# Nanobody design against a cyanobacterial TPR protein

The target was a tetratricopeptide TPR_1 repeat-containing protein from Cyanophyceae.

Target sequence: MTSFDKTADPTNSYQIWFARGAALANSGHYLEALANLNKAVTIREDDPSSWVLRAVVLVHLERYSEALSSCEKALELDSKHQEAWLIRGAALHYLGRYQQSYTSYNKALGMNQQSWWQRITQTWYKLRGIQDPDKMNKVA

Starting nanobody, numbered sequentially along the chain: QVQLQESGGGLVQAGGSLRLSCAASGSISRFFGMTWYRQAPGKQREWVATMFVGGLTKYASSVEGRFTLSRDNAKNTVYLQMNSLKPEDTAVYYCNLGKGFGEYWGQGTQVTVSS

The predicted pose of the binder on its target:
């Protein structure tokens, strides 16, 4: 693993670890998902999506302080990342930091809230890379 | 793993009320949000309301002031209280629990509002 990461195509290695982590998370294998996502963020520290998915997995593992740290990394890279703010809010809530949790949710919601919940739902489907449930009912 | 069962639908006259329930087999405190959608025949599925962990709620403008989300963690159940129902609220209602990389959906429950 480590030796070919030095000379191999790091983009290919990152994509493999990220895709495995996402698939494992989707099937509920959170510890294995975390191990793969840890490798993904080590290879590419500059991708907010990997840090966000890592945070999601950590919330499921009830490792809320680590989830918060992953959200903070994502927000350093993209301060307007709506999912990172929402997951940060959830992690802070489970940690009992309720005021900071509300602040995080309000950052994600903004002043105009007309369609943000639609974006949140669709972004979660995109992170999985799998079919939107709406398409299962639309075509009938 | 979480399984969802919607209930509480039925036939009601306009102006009436119904309370929908979404019961989960796992702990709902481990989700990032619970969302109700509805789908009328021949229409696209429509977002209705979302409850975030910590109690923040948001509603579609067509239902705001009439519908209210609540939850009972002891029963692993989330409720949609629907008041002042209108014929245009007629649809199959689905609950969804978001976990950030996958979702849990129920079978849906029919709500029919007669004029």
């Amino acid at each position: 693993m480590t030796s070919f990461d030095k000379t191999a195509d790091p983009t290919n290695s990152y994509q493999i670890w990220f895709a495995r982590g996402a698939a494992l998370a989707n099937s509920g294998h959170y510890l294995e998902a975390l191990a793969n996502l840890n490798k993904a963020v080590t290879i590419r520290e500059d991708d907010p999506s990997s840090w966000v998915l890592r945070a999601v997995v950590l919330v499921h593992l009830e490792r809320y302080s680590e989830a918060l740290s992953s959200c903070e990394k994502a927000l350093e890279l993209d301060s307007k990342h709506q999912e990172a703010w929402l997951i940060r809010g959830a992690a802070l809530h489970y940690l009992g930091r309720y005021q900071q949790s509300y602040t995080s949710y309000n950052k994600a919601l903004g002043m105009n809230q007309q369609s943000w919940w639609q974006r949140i739902t669709q972004t979660w489907y995109k992170l999985r890379g799998i079919q939107d449930p709406d398409k299962m009912n639309k075509v009938a | 793993q979480v399984q969802l069962q919607e209930s509480g639908g039925g036939l009601v006259q306009a102006g009436g009320s119904l309370r929908l329930s979404c019961a989960a087999s796992g702990s709902i405190s481990r989700f990032f949000g619970m969302t109700w959608y509805r789908q009328a025949p021949g229409k696209q599925r429509e977002w209705v309301a979302t409850m975030f962990v910590g109690g923040l709620t948001k509603y579609a403008s067509s239902v705001e002031g009439r519908f209210t989300l609540s939850r009972d963690n002891a029963k692993n159940t989330v409720y949609l209280q629907m008041n002042s129902l209108k014929p245009e609220d007629t649809a199959v209602y689905y609950c969804n629990l978001g976990k950030g990389f996958g979702e849990y959906w129920g079978q849906g429950t029919q709500v029919t509002v007669s004029s």

Every structure and binding outcome here was computed, and none was measured.

## Positions across the CDR loops

Round 1 swapped L to Q at position 56 in CDR2 and G to E at position 102 in CDR3. By the model's reckoning, the variant was a weaker binder than the template (the best design so far, here the starting sequence). Neither could be placed reliably on the target, so no contacts explained the difference.

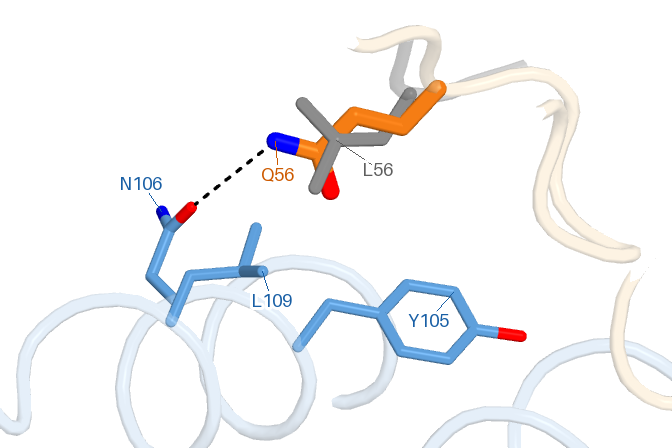
L to Q at position 56 near target Y105, N106 and L109; close-ups show the old side chain gray, the new one orange and target residues blue. Each close-up shows one of several predicted models, with close polar atoms joined by dashes; some don't hold up in repeat predictions, and the text doesn't count them.

Round 2 swapped S to F at position 29 in CDR1 and F to M at position 101 in CDR3. The pair rendered the binder less potent in the prediction. One loop gained an aromatic ring and the other lost one, but the binding mode remained unresolved.

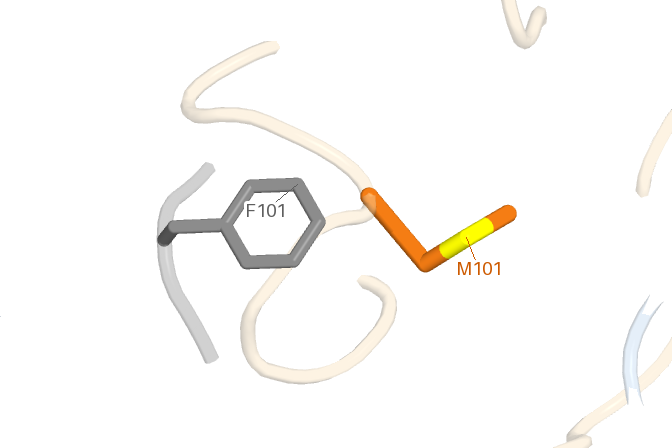
F to M at position 101, with the old binder laid onto the new pose and no target residue close enough to draw.

Round 3 assessed F to W at position 101 alone, and predicted binding was on par with the template's. The larger ring preserved aromatic character without settling the binder in place, and the template was retained.

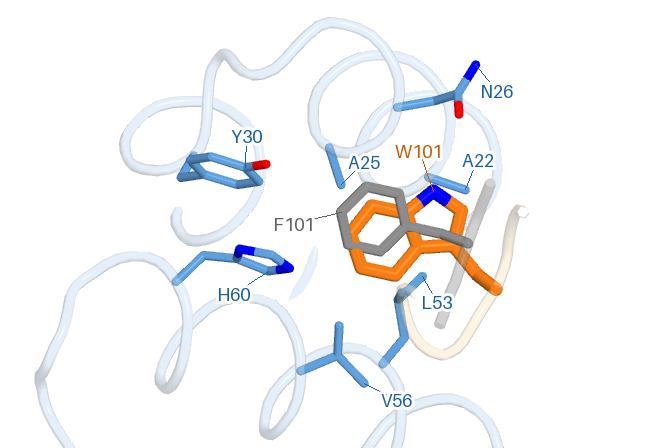
F to W at position 101 among target A22, A25, N26, Y30, L53, V56 and H60.

In round 4, F to W at position 52 in CDR2 and G to A at position 102 gave a worse predicted binder than the template. Both swaps added bulk, but without a trustworthy complex the loss could not be explained.

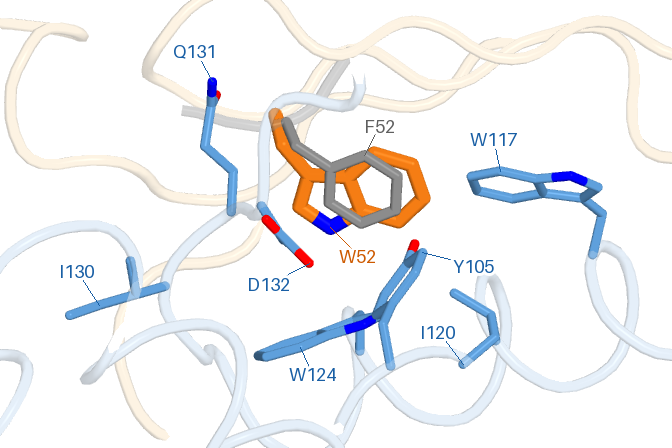
F to W at position 52, with the old binder laid onto the new pose, near target Y105, W117, I120 and W124.

## CDR1 and the CDR2 turn

Round 5 combined R to T at position 30 in CDR1 with V to L at position 53 and G to D at position 54 in CDR2. The model judged this variant weaker than the template. The swaps removed a positive charge and added a negative one, but placement was still too uncertain to trace any effect.

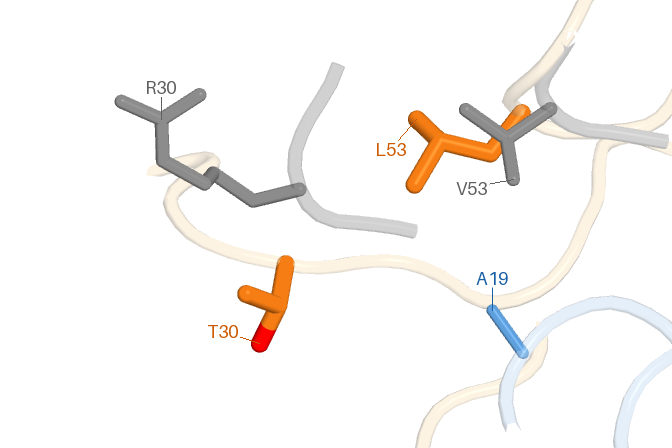
R to T at position 30 and V to L at position 53, with the old binder laid onto the new pose and target A19 drawn.

In round 6, G to E at position 54 left the binder about as potent in the prediction. An acidic side chain there made little apparent difference to a binder that still lacked a defined site, and the swap was not kept.

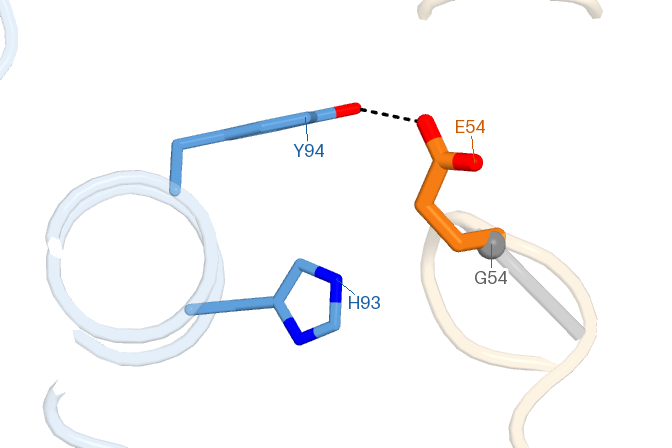
G to E at position 54, with the old binder laid onto the new pose, near target H93 and Y94.

Round 7 tested G to L at position 33 in CDR1, G to N at position 54 and L to Q at position 56. Computed binding was stronger than the template's, and all three swaps were carried forward. A credible pose now emerged: binder L33 met target I120, N54 lay against target H93 and Y105, and Q56 rested on target Y102 while hydrogen bonding to N106. Replacing two glycines may have steadied the loops, and amides plausibly suited this partly polar, aromatic surface. No swap could be credited alone, and Q56 had already appeared in the weaker variant of round 1.

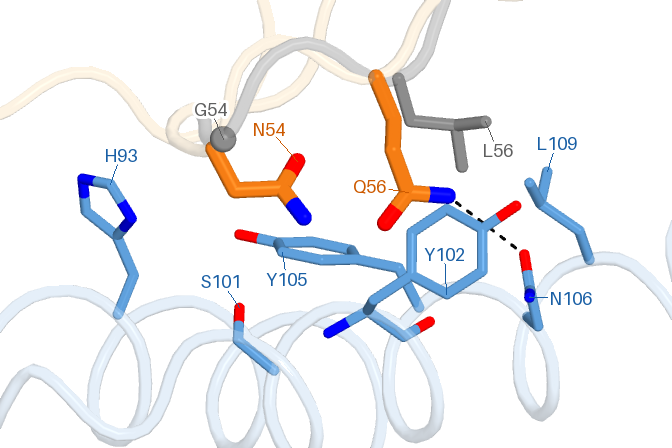
L to Q at position 56 and G to N at position 54 beside target H93, S101, Y102, Y105, N106 and L109.

Round 8 swapped L to A at position 33, N to P at position 54 and G to E at position 102. The variant was predicted to be a far worse binder than the template. Binder L33 had touched target I120 and N54 had touched H93 and Y105, while G102 had no stable partner; the variant could no longer be placed reliably. A shortened hydrophobic side chain or a proline-constrained turn could have been responsible.

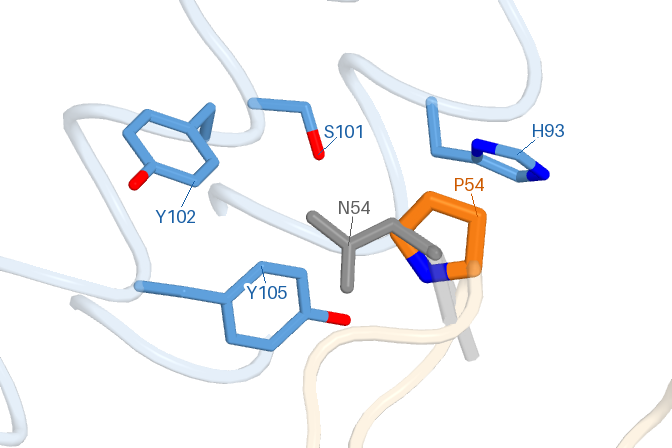
N to P at position 54, with the variant laid onto the earlier pose, near target H93, S101, Y102 and Y105.

Round 9 revisited these sites with L to I at position 33, N to I at position 54 and G to P at position 102. By the model's estimate, binding was far weaker than the template's. The defined pose, with its contacts to target I120, H93 and Y105, was lost again. Branched isoleucines and proline all restrict the backbone, which may not have suited these loops.

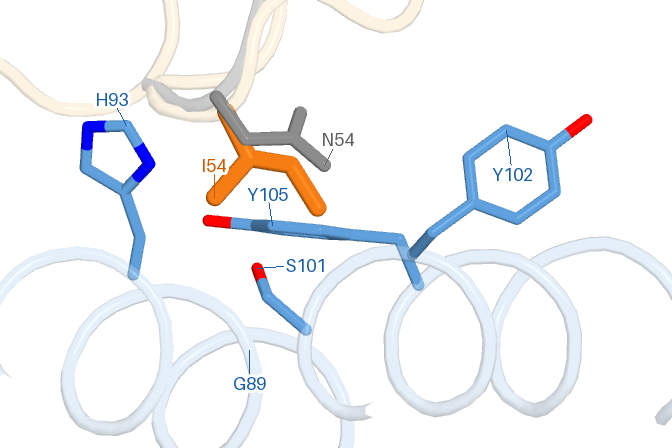
N to I at position 54, with the variant laid onto the earlier pose, near target G89, H93, S101, Y102 and Y105.

## The flanks of the loops

In round 10, F to L at position 32 in CDR1 and G to M at position 98 in CDR3 made the binder more potent in the prediction, and this variant became the template. Binder F32 had pressed against target V56, V59, I87 and A90, whereas L32 only grazed the last three. M98 reached target W124, where glycine had made no lasting contact. The pose shifted: binder T35 and Y37 engaged target W117, the latter through a hydrogen bond, and binder R45 formed a salt bridge with target D134. Binder L33 lost target I120, and T50 lost W116. The gain may have reflected this reseating as much as either side chain.

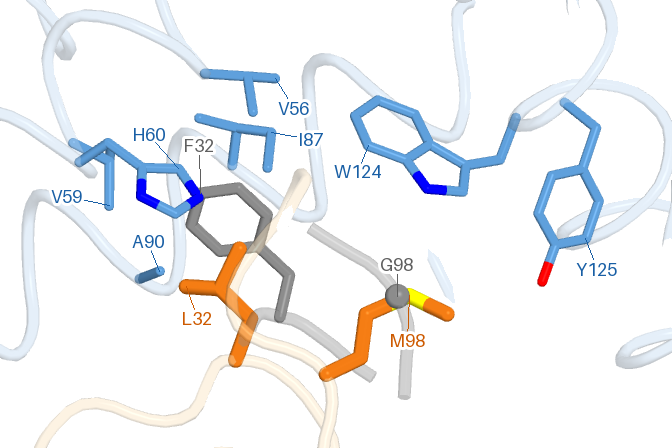
F to L at position 32 and G to M at position 98 with target V56, V59, H60, I87, A90, W124 and Y125.

Round 11 examined T to R at position 50 in CDR2, and modelled binding was far weaker than the template's. Binder T50 had sat against target W117, and with arginine no dependable pose remained. This isolated swap suggested that a long, charged side chain did not fit beside the tryptophan.

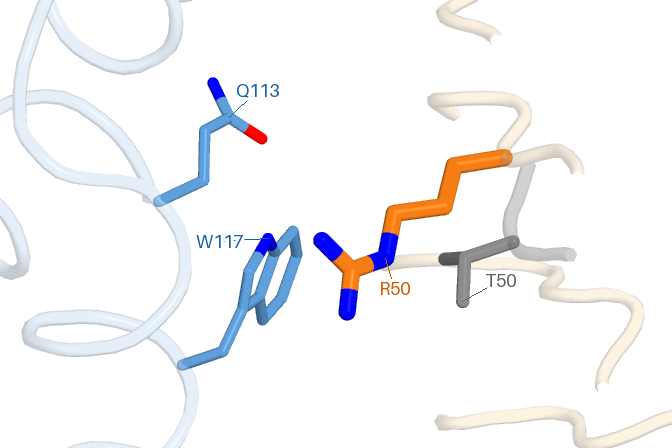
T to R at position 50 near target Q113 and W117.

In round 12, S to N at position 29 and K to R at position 99 in CDR3 yielded a better predicted binder than the template, and both were kept. Position 29 retained its backbone hydrogen bond to target Y94, and position 99 retained its own to target H60. Binder R99 also lay against H60. Its flat guanidinium group may have suited that ring, although the two swaps were not separated.

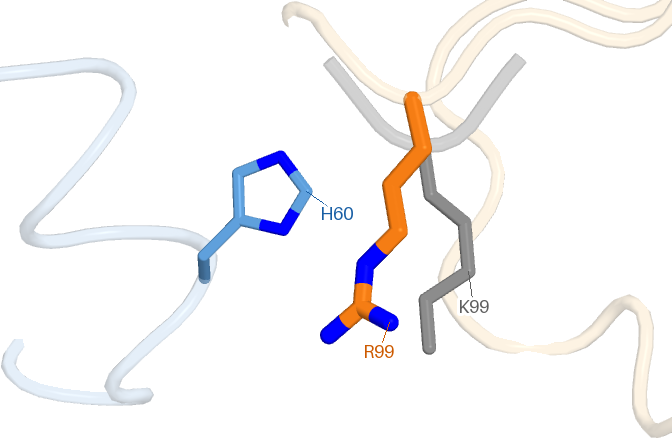
K to R at position 99 beside target H60.

## CDR2 and CDR3

Round 13 swapped N to Y at position 54 and F to L at position 101. The model rated the variant far weaker than the template. Binder F101 had occupied a largely hydrophobic pocket of target A25, N26, L53, V56, V57 and H60, and N54 had adjoined target H93 and Y105. The variant had no reliable placement. Leucine may have underfilled the pocket, or tyrosine may have crowded the CDR2 turn.

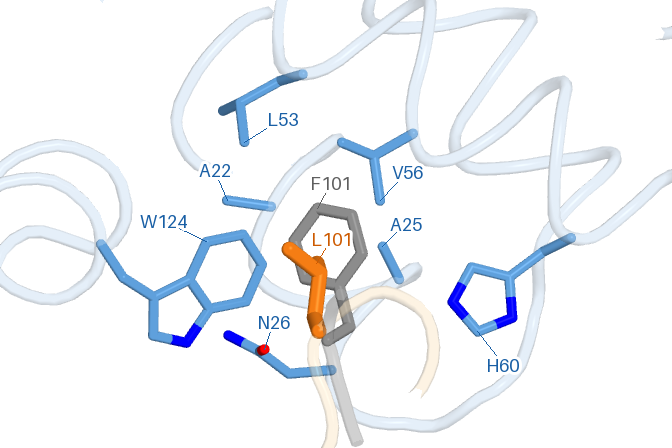
F to L at position 101, with the variant laid onto the earlier pose, among target A22, A25, N26, L53, V56, H60 and W124.

In round 14, Q to F at position 56 rendered the binder far less potent in the prediction. Binder F56 kept the contact with target Y102 and spread onto Y105, N106 and L109, while binder L32 gained target W124. However, the hydrogen bond to N106 disappeared. The wider contact apparently did not compensate for leaving that target amide without its polar partner.

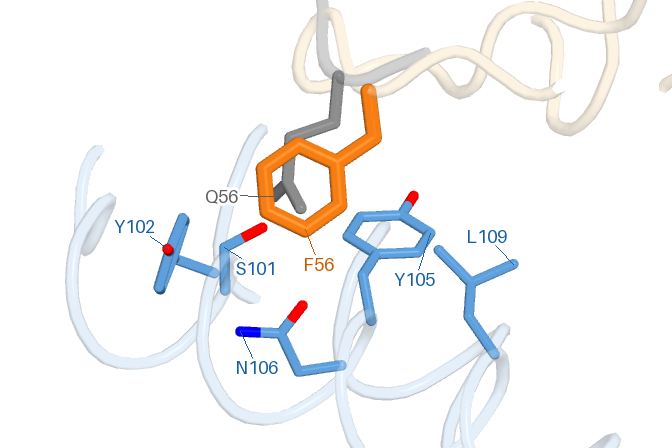
Q to F at position 56 with target S101, Y102, Y105, N106 and L109.

Round 15 assessed N to T at position 54 with R to L at position 99, and computed binding was far weaker than the template's. In a shifted pose, binder T54 touched target Y102 and Y105 rather than H93 and Y105, and L99 left target H60 for W124. Binder L33 gained target I120 and F101 gained L127, but binder V53 came away from target A90, H93 and Y94. Losing the holds on both histidines and their surroundings probably outweighed the new hydrophobic contacts.

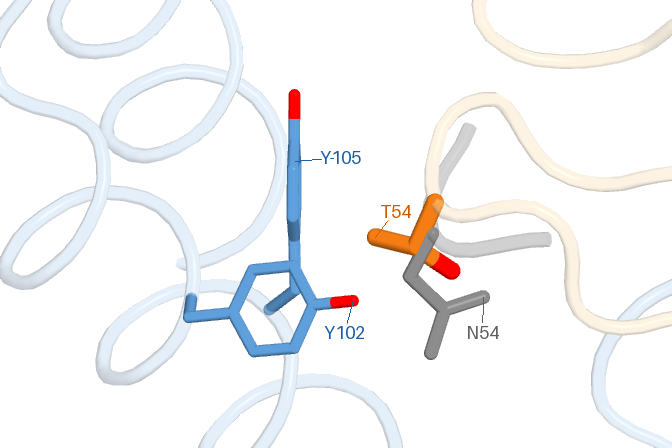
N to T at position 54, with the old binder laid onto the new pose, beside target Y102 and Y105.

Round 16 combined N to G at position 54, Q to Y at position 56 and F to R at position 101. The result was a far worse predicted binder than the template. Binder G54 only brushed target H93, and R101 retained just L53 from the pocket. Y56 touched target Y102 and Y105 and still hydrogen bonded to N106, so that bond alone was not sufficient. As the pose moved, binder R30 met target H60, and V53 and R99 formed hydrogen bonds to target Y105 and Y30, respectively. Binder Y37 and K58 lost their contacts with target W117 and W116, and R99 lost its bond to H60. A charge in the hydrophobic pocket was a plausible cause, though not an isolated one.

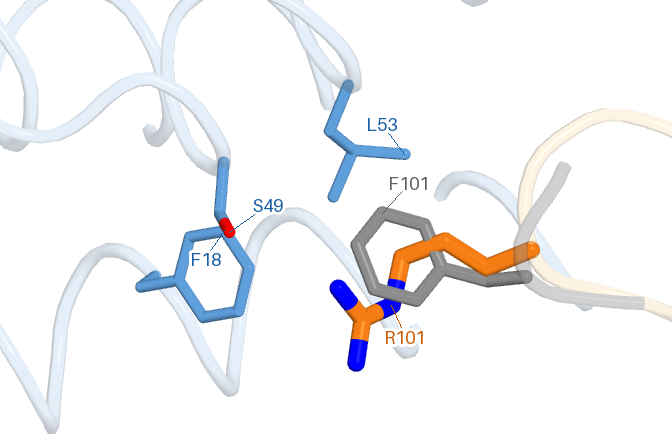
F to R at position 101, with the old binder laid onto the new pose, near target F18, S49 and L53.

Round 17 made the single swap G to E at position 102. By the model's reckoning, the variant was a stronger binder than the template, and it was adopted. Glycine had had no consistent partner, whereas binder E102 lay against target H60. Binder L32 gained target A90 and Y94, and R99 hydrogen bonded to the backbone of target V59, although binder R30 lost a salt bridge with target E62. Glutamate may have helped organize CDR3 around H60. The same swap had featured in the weaker variants of rounds 1 and 8, so its value probably depended on the accompanying residues.

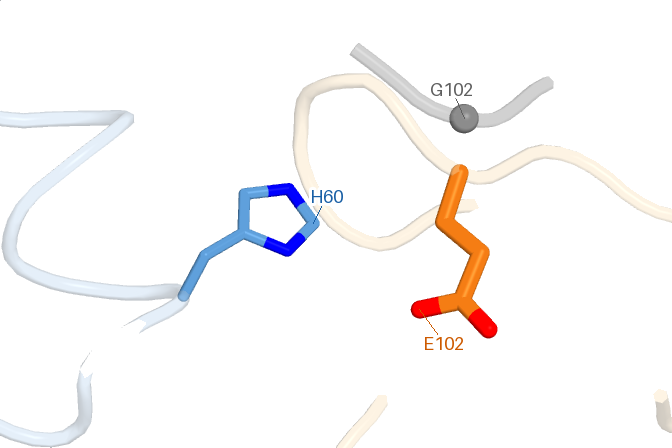
G to E at position 102 beside target H60.

## The assembled interface

The round 17 variant was the best design overall, with a confidently modelled interface and far better predicted binding than the start. It carried N29, L32, L33, N54, Q56, M98, R99 and E102 as its changes.

Final sequence: QVQLQESGGGLVQAGGSLRLSCAASGSINRFLLMTWYRQAPGKQREWVATMFVNGQTKYASSVEGRFTLSRDNAKNTVYLQMNSLKPEDTAVYYCNLMRGFEEYWGQGTQVTVSS

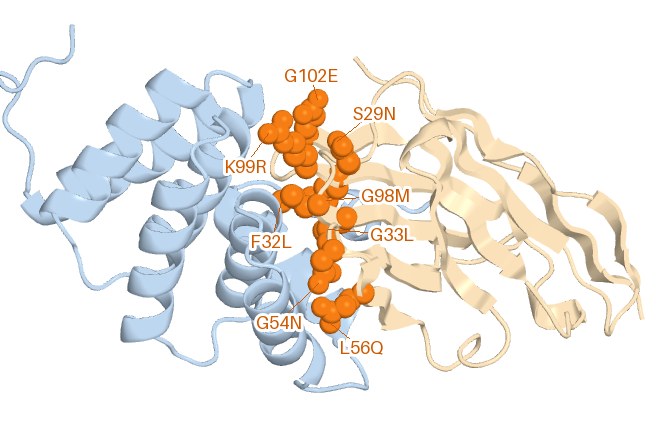
The final complex, with the target pale blue, the binder pale orange and side chains that differ from the start as orange spheres.

The predictions favored an aromatic residue at binder position 101, where phenylalanine contacted target A25, N26, Y30, L53, V56, V57, H60, W124 and R128. Beside it, they favored R99 and E102 against target H60, with M98 on W124. Small to medium aliphatic residues, binder L32 and V53, covered the patch around target A90 and Y94, while positions 29 and 30 made backbone hydrogen bonds to Y94.

In CDR2, the predictions favored amides: N54 against target H93 and Y105, and Q56 bonded to N106. Binder F52 and K58 covered target L109 and W116. Target W117 was surrounded by binder L33, Y37, W47 and a compact T50, and binder R45 paired with target D134.

The clearest swaps to avoid were arginine at position 50 and phenylalanine at position 56, each of which sharply lowered predicted binding on its own. Replacing N54, or placing a nonaromatic residue at position 101, was also disfavored, but only in combination with other swaps.